# Tuning a minibinder for a Thiotrichaceae Crp/Fnr regulator

The target is a Crp/Fnr family transcriptional regulator from Thiotrichaceae.

Target sequence: MTQETPMLPGMPQSTGSAEEKRLRKLYRDMSSNDQATLLRFAEFLAGSPTPESEPMTEFPTPEAIPRPEQENVVKAIKRLTATYPMIPRERLLNETSSLMTAHVIHGKSATVVIDELEVMFAQHYTTLKTEFEQKA

Starting binder: GRAEFERRLPALARKALGQVHLLLADLSADNLPEDSRMSPWERDILGGVFDRFAAAVEPEYRPTVRRAWRALRRRLEREGRERARRAAQ

Predicted structure:
Amino acid sequence: MTQETPMLPGMPQSTGSAEEKRLRKLYRDMSSNDQATLLRFAEFLAGSPTPESEPMTEFPTPEAIPRPEQENVVKAIKRLTATYPMIPRERLLNETSSLMTAHVIHGKSATVVIDELEVMFAQHYTTLKTEFEQKA
Amino acid sequence: GRAEFERRLPALARKALGQVHLLLADLSADNLPEDSRMSPWERDILGGVFDRFAAAVEPEYRPTVRRAWRALRRRLEREGRERARRAAQ
Repeated sequence: MTQETPMLPGMPQSTGSAEEKRLRKLYRDMSSNDQATLLRFAEFLAGSPTPESEPMTEFPTPEAIPRPEQENVVKAIKRLTATYPMIPRERLLNETSSLMTAHVIHGKSATVVIDELEVMFAQHYTTLKTEFEQKA
Repeated sequence: GRAEFERRLPALARKALGQVHLLLADLSADNLPEDSRMSPWERDILGGVFDRFAAAVEPEYRPTVRRAWRALRRRLEREGRERARRAAQ
């Protein structure tokens, strides 16, 4: 009676991120039905149009949302997020949290922080647009 | 107790907790959004602010700061829902 389960051939060594190693272990421990379901979901996500090869797509322009005369930092973050939906949120998280920390914890005025938020969002937009246009 | 904890917090940290409270309350003071609660994105941003704040206090106070932040957030979210209901009438 064989007492060993063969290793899955072709599985890469787990030298990537901790998340990749965890995903591999979870996959191995799933039933065949759950493995198939995970693969279909992964194929759906990987085939999502975020990395779609569309040869002549224009880069999106910011939404025209006017800055209100009175605004706190949270409202400004909501407005700027809506103004620049093309910027991935994960690129903004640390910098947005840092600027809000400057306001909340270190007492920087809301007006100054909102101005800095606008510059930061615009810089990310310009970088993404330039990268898109250089690859077009 | 609580009064003793607040005397031990650095003055900046006490001010920062008050400012977070005021900013969260302002979310519910705006007119009738469909949902006056924080979006998941806004929650993540404020979580980052809290993490930086917790890192700035003495380590023995970090669990108390985290509990206080969670309680404050829950209260503000409840108050925001109540204000949204009154404004919808």

All structures and binding effects here are computed estimates, and none has been tested experimentally.

## Binder helix 2 and the approach to it

Following L27→Q and V49→A, the complex shows impaired predicted binding relative to the reference, the best design so far and here the starting binder. Both swaps remove hydrophobic surface, in a loop and in helix 2 respectively. Neither design docks convincingly, so contacts cannot explain the loss.

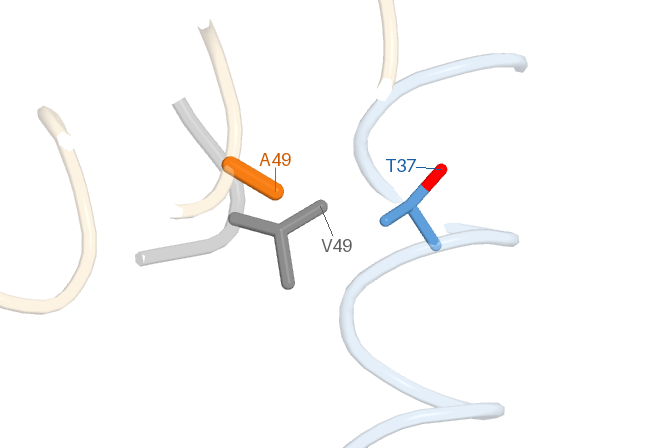
V49→A near target T37, with the old binder overlaid on the new pose; in close-ups, old side chains are gray, new ones orange and target residues blue. Throughout, dashed lines are the polar contacts of just the one model drawn; the discussion ignores those that don't recur across predictions.

Predicted affinity following G48→A and F53→Y turns out lower. These swaps add a methyl and a hydroxyl to helix 2, and the binding mode remains uncertain.

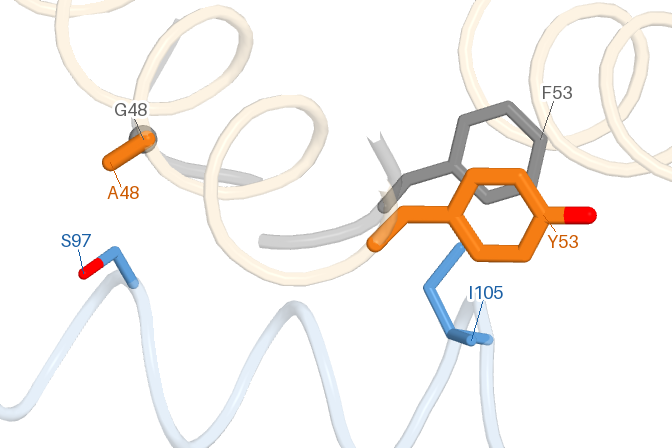
F53→Y and G48→A with target S97 and I105.

Provided W41→F and E42→L are present, the binder's hold is expected to loosen. Helix 2 gets a smaller ring and loses a negative charge, again without a reliable pose.

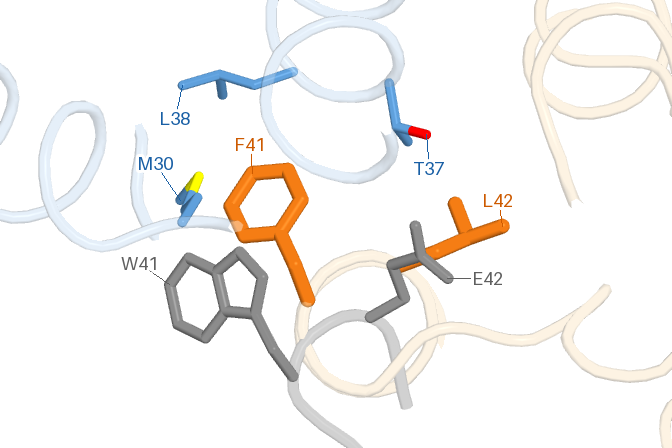
W41→F and E42→L with target M30, T37 and L38, the old binder overlaid on the new pose.

As for D26→E and R52→W, the binder ends up binding worse in the model. An acid lengthens in helix 1 and an aromatic ring replaces a positive charge in helix 2, but no trustworthy interface emerges.

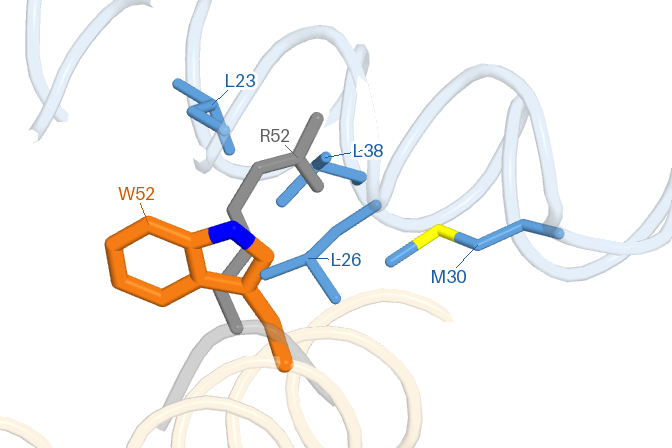
R52→W with target L23, L26, M30 and L38, the old binder overlaid on the new pose.

Judged against the reference, V49→S confers diminished predicted binding. This lone swap suggests that a small polar group suits the position less than valine, though the mutant has no dependable contacts to show why.

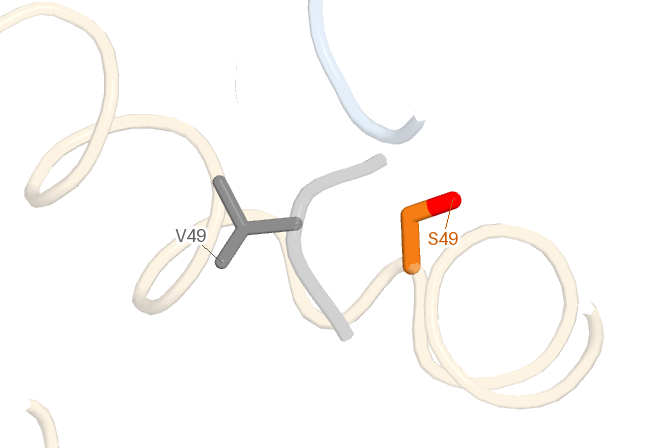
V49→S, the old binder overlaid on the new pose, with no target residue close enough to draw.

Consider W41→F with A56→E. The pair helps predicted binding and becomes the reference. A well-defined pose now appears: binder F41 rests against target T81, R89, L92 and L93, while binder E56, farther along helix 2, hydrogen-bonds to target H106. A phenyl ring suits leucines, and a carboxylate can accept a hydrogen bond from histidine. Since F41 fared worse alongside L42, it does not guarantee a gain, and neither swap can take sole credit.

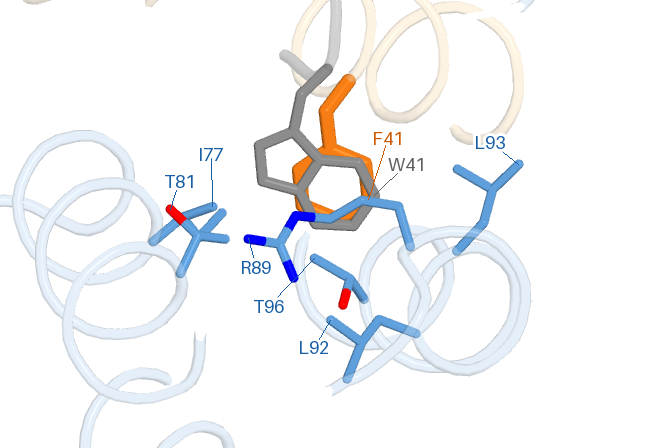
W41→F with target I77, T81, R89, L92 and L93, the old binder overlaid on the new pose.

## Around target L93 and the V104–H106 stretch

Following F41→L and G48→L, the complex shows severely impaired predicted binding, and the pose becomes unreliable. Leucine may cover the patch around target L93 less fully than a ring. Binder G48 only grazes target S97 and T101, but a bulky replacement could crowd them.

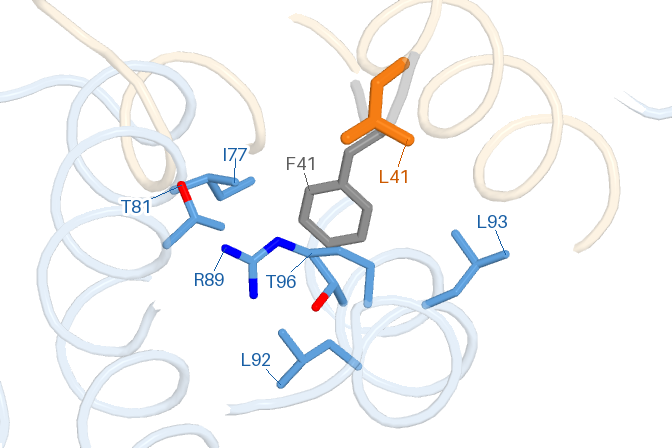
F41→L with target T81, R89, L92 and L93, the mutant overlaid on the earlier pose.

Predicted affinity following Q19→Y and E56→L turns out lower. In the reference, Q19 of binder helix 1 lies against target V104, and E56 bonds to target H106. Tyrosine needs more room, and leucine's side chain cannot hydrogen-bond. Either could explain why the mutant no longer docks convincingly.

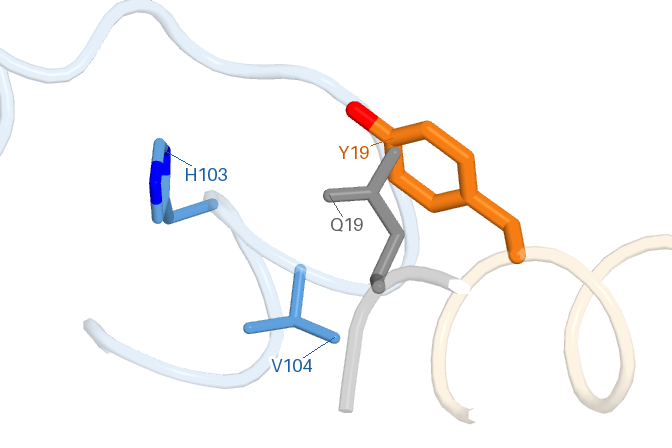
Q19→Y with target H103 and V104, the mutant overlaid on the earlier pose.

Provided E42→M and R85→E are present, the binder's hold is expected to tighten, and both swaps are kept. Binder position 42 gives up a salt bridge with target K78 to pack against target V74 and I77, while binder L23 leaves target M100. Flexible methionine plausibly suits this nonpolar patch, although the earlier L42 mutant cautions against crediting hydrophobicity alone. Position 85, in binder helix 3, makes no lasting contact before or after, but its charge reversal may contribute.

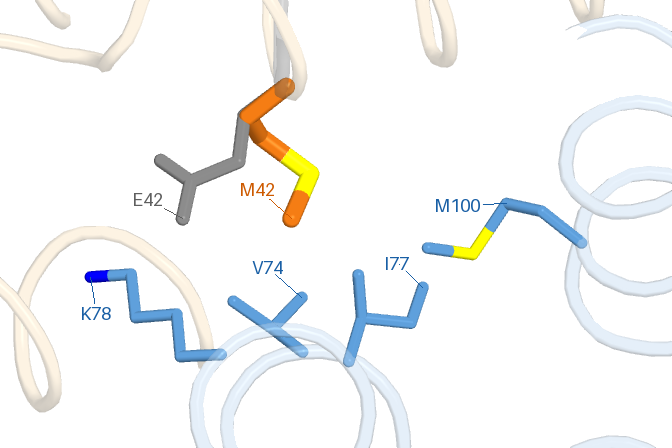
E42→M with target V74, I77, K78 and M100.

As for V49→A and E56→M, the binder ends up binding far worse in the model, with no reliable pose. Binder V49 fits against target M100, T101 and I105, a surface alanine would struggle to reach. Methionine also removes the carboxylate that meets target H106, so both losses may count.

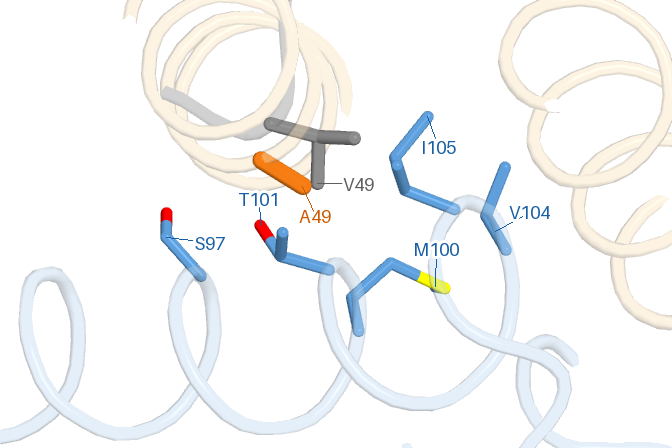
V49→A with target M100, T101, V104 and I105, the mutant overlaid on the earlier pose.

Judged against the reference, D30→P with G48→A confers greatly diminished predicted binding and leaves the pose uncertain. Binder D30 forms a salt bridge from its loop to target K75; proline removes the charge and constrains the backbone. Even alanine may be too large opposite target S97 and T101, though position 48 never changes alone.

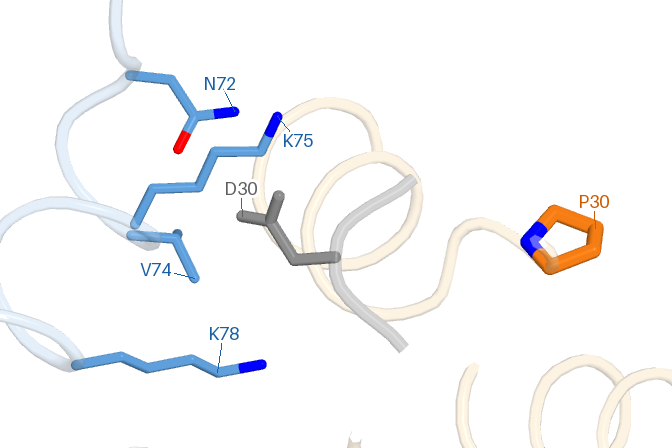
D30→P with target N72, V74, K75 and K78, the mutant overlaid on the earlier pose.

Consider G1→N with Q19→L. The pair badly hurts predicted binding, and docking becomes unreliable. The binder's first residue has no steady partner, so suspicion falls on Q19. Leucine might seem a natural match for target V104, yet this mutant, like the one with tyrosine, falls short of glutamine. The contacts do not explain why.

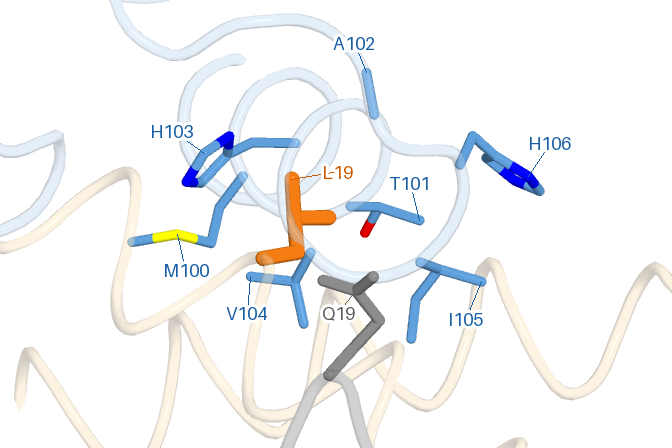
Q19→L with target M100, H103, V104 and I105, the mutant overlaid on the earlier pose.

Following L23→I and F41→L, the complex shows severely impaired predicted binding and no dependable pose. Isoleucine moves the branch point of a helix 1 side chain that touches target V104. Leucine again replaces the ring against target R89, L92 and L93. Both L41 mutants suffer large losses, suggesting a preference for phenylalanine, although each carries another swap.

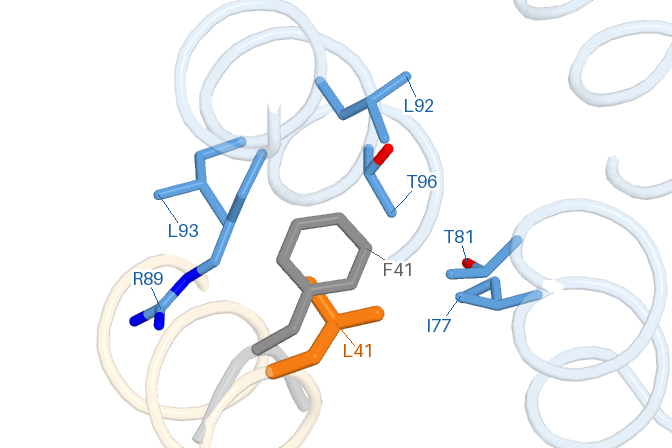
F41→L with target I77, R89, L92 and L93.

## Target N72 and the groove around S97

Predicted affinity following P10→R and L22→E turns out higher, making this mutant the reference. Both swaps lie in binder helix 1. L22 has no steady partner, whereas E22 hydrogen-bonds to target N72, whose amide suits a carboxylate. R10, like the proline, makes no lasting contact but may favor a regular helix. The pose also shifts: binder L12 and K15 reach target V104, and K15 touches target H103, while binder L23 and L27 leave target V104 and V74, respectively. The gain may reflect this whole rearrangement.

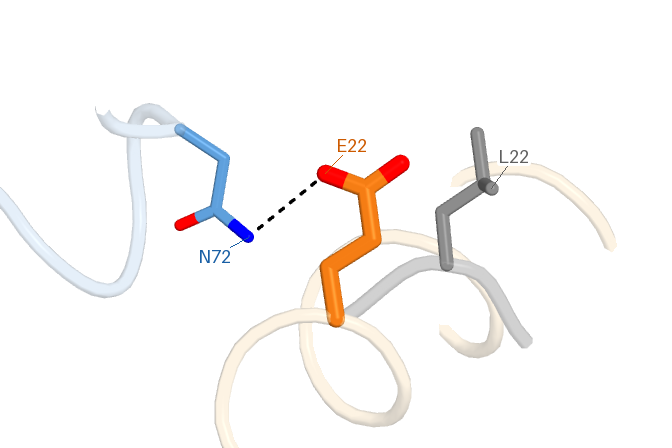
L22→E with target N72, the old binder overlaid on the new pose.

Provided I45→M and E56→M are present, the binder's hold is expected to loosen sharply. In helix 2, M45 keeps isoleucine's packing on target T96 and M100 and its backbone hydrogen bond to target S97, but loses target I77. M56 lies against target I105 and H106 without glutamate's hydrogen bond. Binder F41 and V49 gain contact with target T96 and S97, respectively, while binder L12 and K15 lose their contacts around target V104. The added packing apparently cannot replace branched isoleucine, the polar bond, or both.

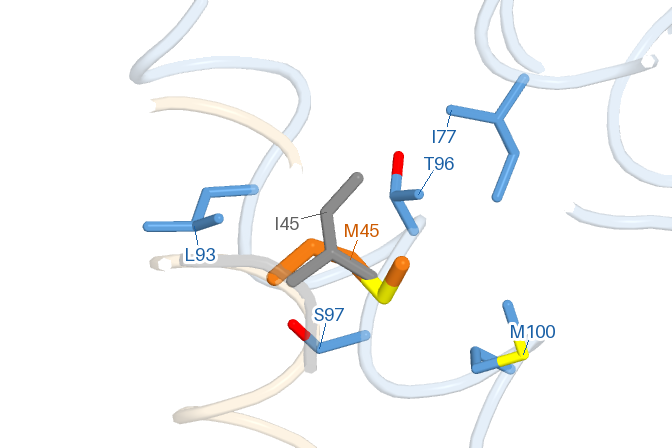
I45→M with target I77, L93, T96, S97 and M100.

## The rim and target K75, K78 and R89

As for R83→W, the binder ends up binding better in the model, and the swap is retained. Neither side chain at this helix 3 position steadily touches the target, so contacts do not explain the gain. An effect on the binder's own fold is possible.

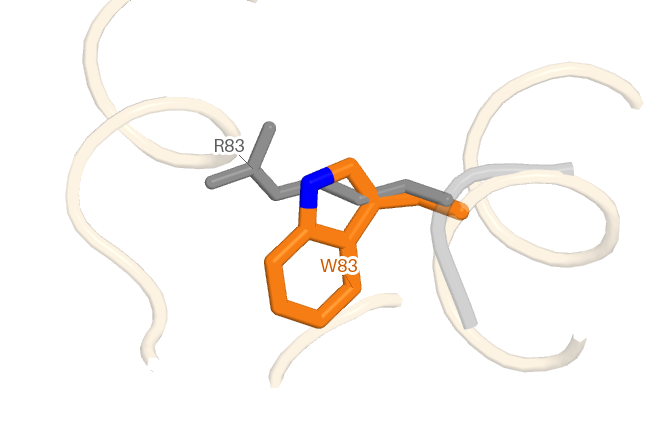
R83→W, with no target residue close enough to draw.

Judged against the reference, S39→I confers improved predicted binding and is carried forward. Neither serine nor isoleucine at this helix 2 position has a lasting target partner, but helix 1 adjusts. Binder D26 gains packing on target K75 and a salt bridge to target K78. Binder Q19 reaches target M100 and gives up a backbone hydrogen bond with target N72, while binder L12 and K15 leave target V104 and H103, respectively. The benefit therefore appears indirect.

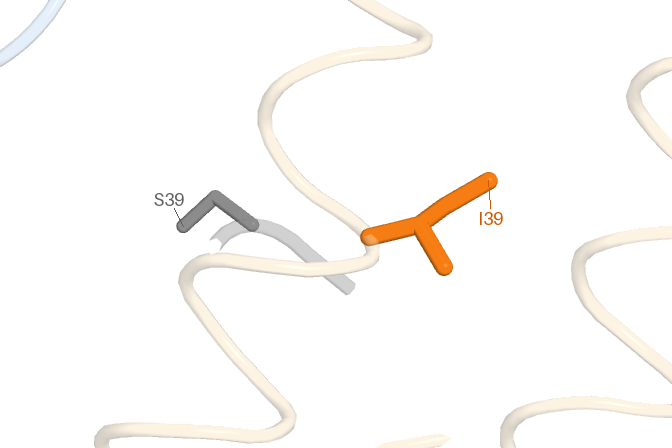
S39→I, the old binder overlaid on the new pose, with no target residue close enough to draw.

Consider D26→E with L27→Y. The pair hurts predicted binding. The longer acid moves its salt bridge from target K78 to K75 and adds a backbone hydrogen bond with K78, but tyrosine only brushes K78, where leucine packs against it. Binder M38 also loses target I77, and binder R37 comes close to the likewise positive target R89. Poorer packing and charge repulsion may outweigh the new bond.

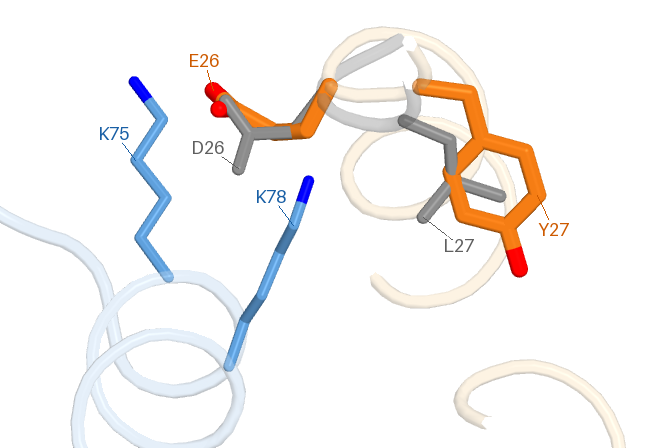
D26→E and L27→Y with target K75 and K78, the old binder overlaid on the new pose.

Following E34→N and R37→D, the complex shows essentially unchanged predicted binding, so the reference stays. In helix 2, N34 hydrogen-bonds to target R89, which glutamate only skims, and binder D35 gains packing on target K78. Binder position 37 keeps its hydrogen bond to R89 despite the charge reversal, consistent with a bond made through the backbone. These exposed contacts may add little because water competes for them.

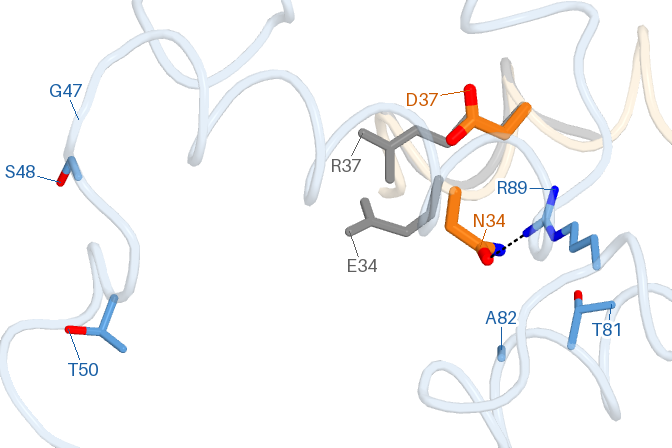
R37→D and E34→N with target G47, S48, T81 and R89.

## The assembled interface

The best design is the reference established by S39→I, which also carries P10→R, L22→E, W41→F, E42→M, A56→E, R83→W and R85→E. It has a well-defined modeled interface and is predicted to bind far better than the starting binder.

Final binder: GRAEFERRLRALARKALGQVHELLADLSADNLPEDSRMIPFMRDILGGVFDRFAAEVEPEYRPTVRRAWRALRRRLEREGREWAERAAQ

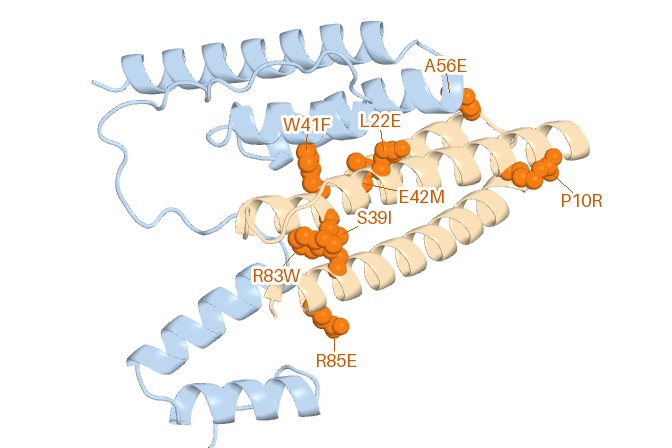
The final complex, with the target pale blue, the binder pale orange and side chains that differ from the start as orange spheres.

The predictions favor a hydrophobic center supplied by binder helix 2. It takes an aromatic F41 against target I77, R89 and L93, methionines at 38 and 42 against target I77 and V74, and branched I45 and V49 on either side of target M100. Binder F53 covers target I105, and a tiny G48 may leave room near target S97.

Around this center, the models favor well-placed polar groups: binder E56 for target H106, E22 for target N72, D26 and D35 for target K78, and R52 for target N94. Binder Q19 and L27 are best kept for their packing on target V74 and M100 and on target K78, respectively. Binder W83 and I39 also help predicted binding without steady contacts of their own.

The predictions disfavor leucine at binder position 41, a smaller residue at 49, a larger one at 48, and hydrophobic replacements for Q19 or E56. Most of this evidence comes from paired swaps, so the preferences at individual positions remain inferences.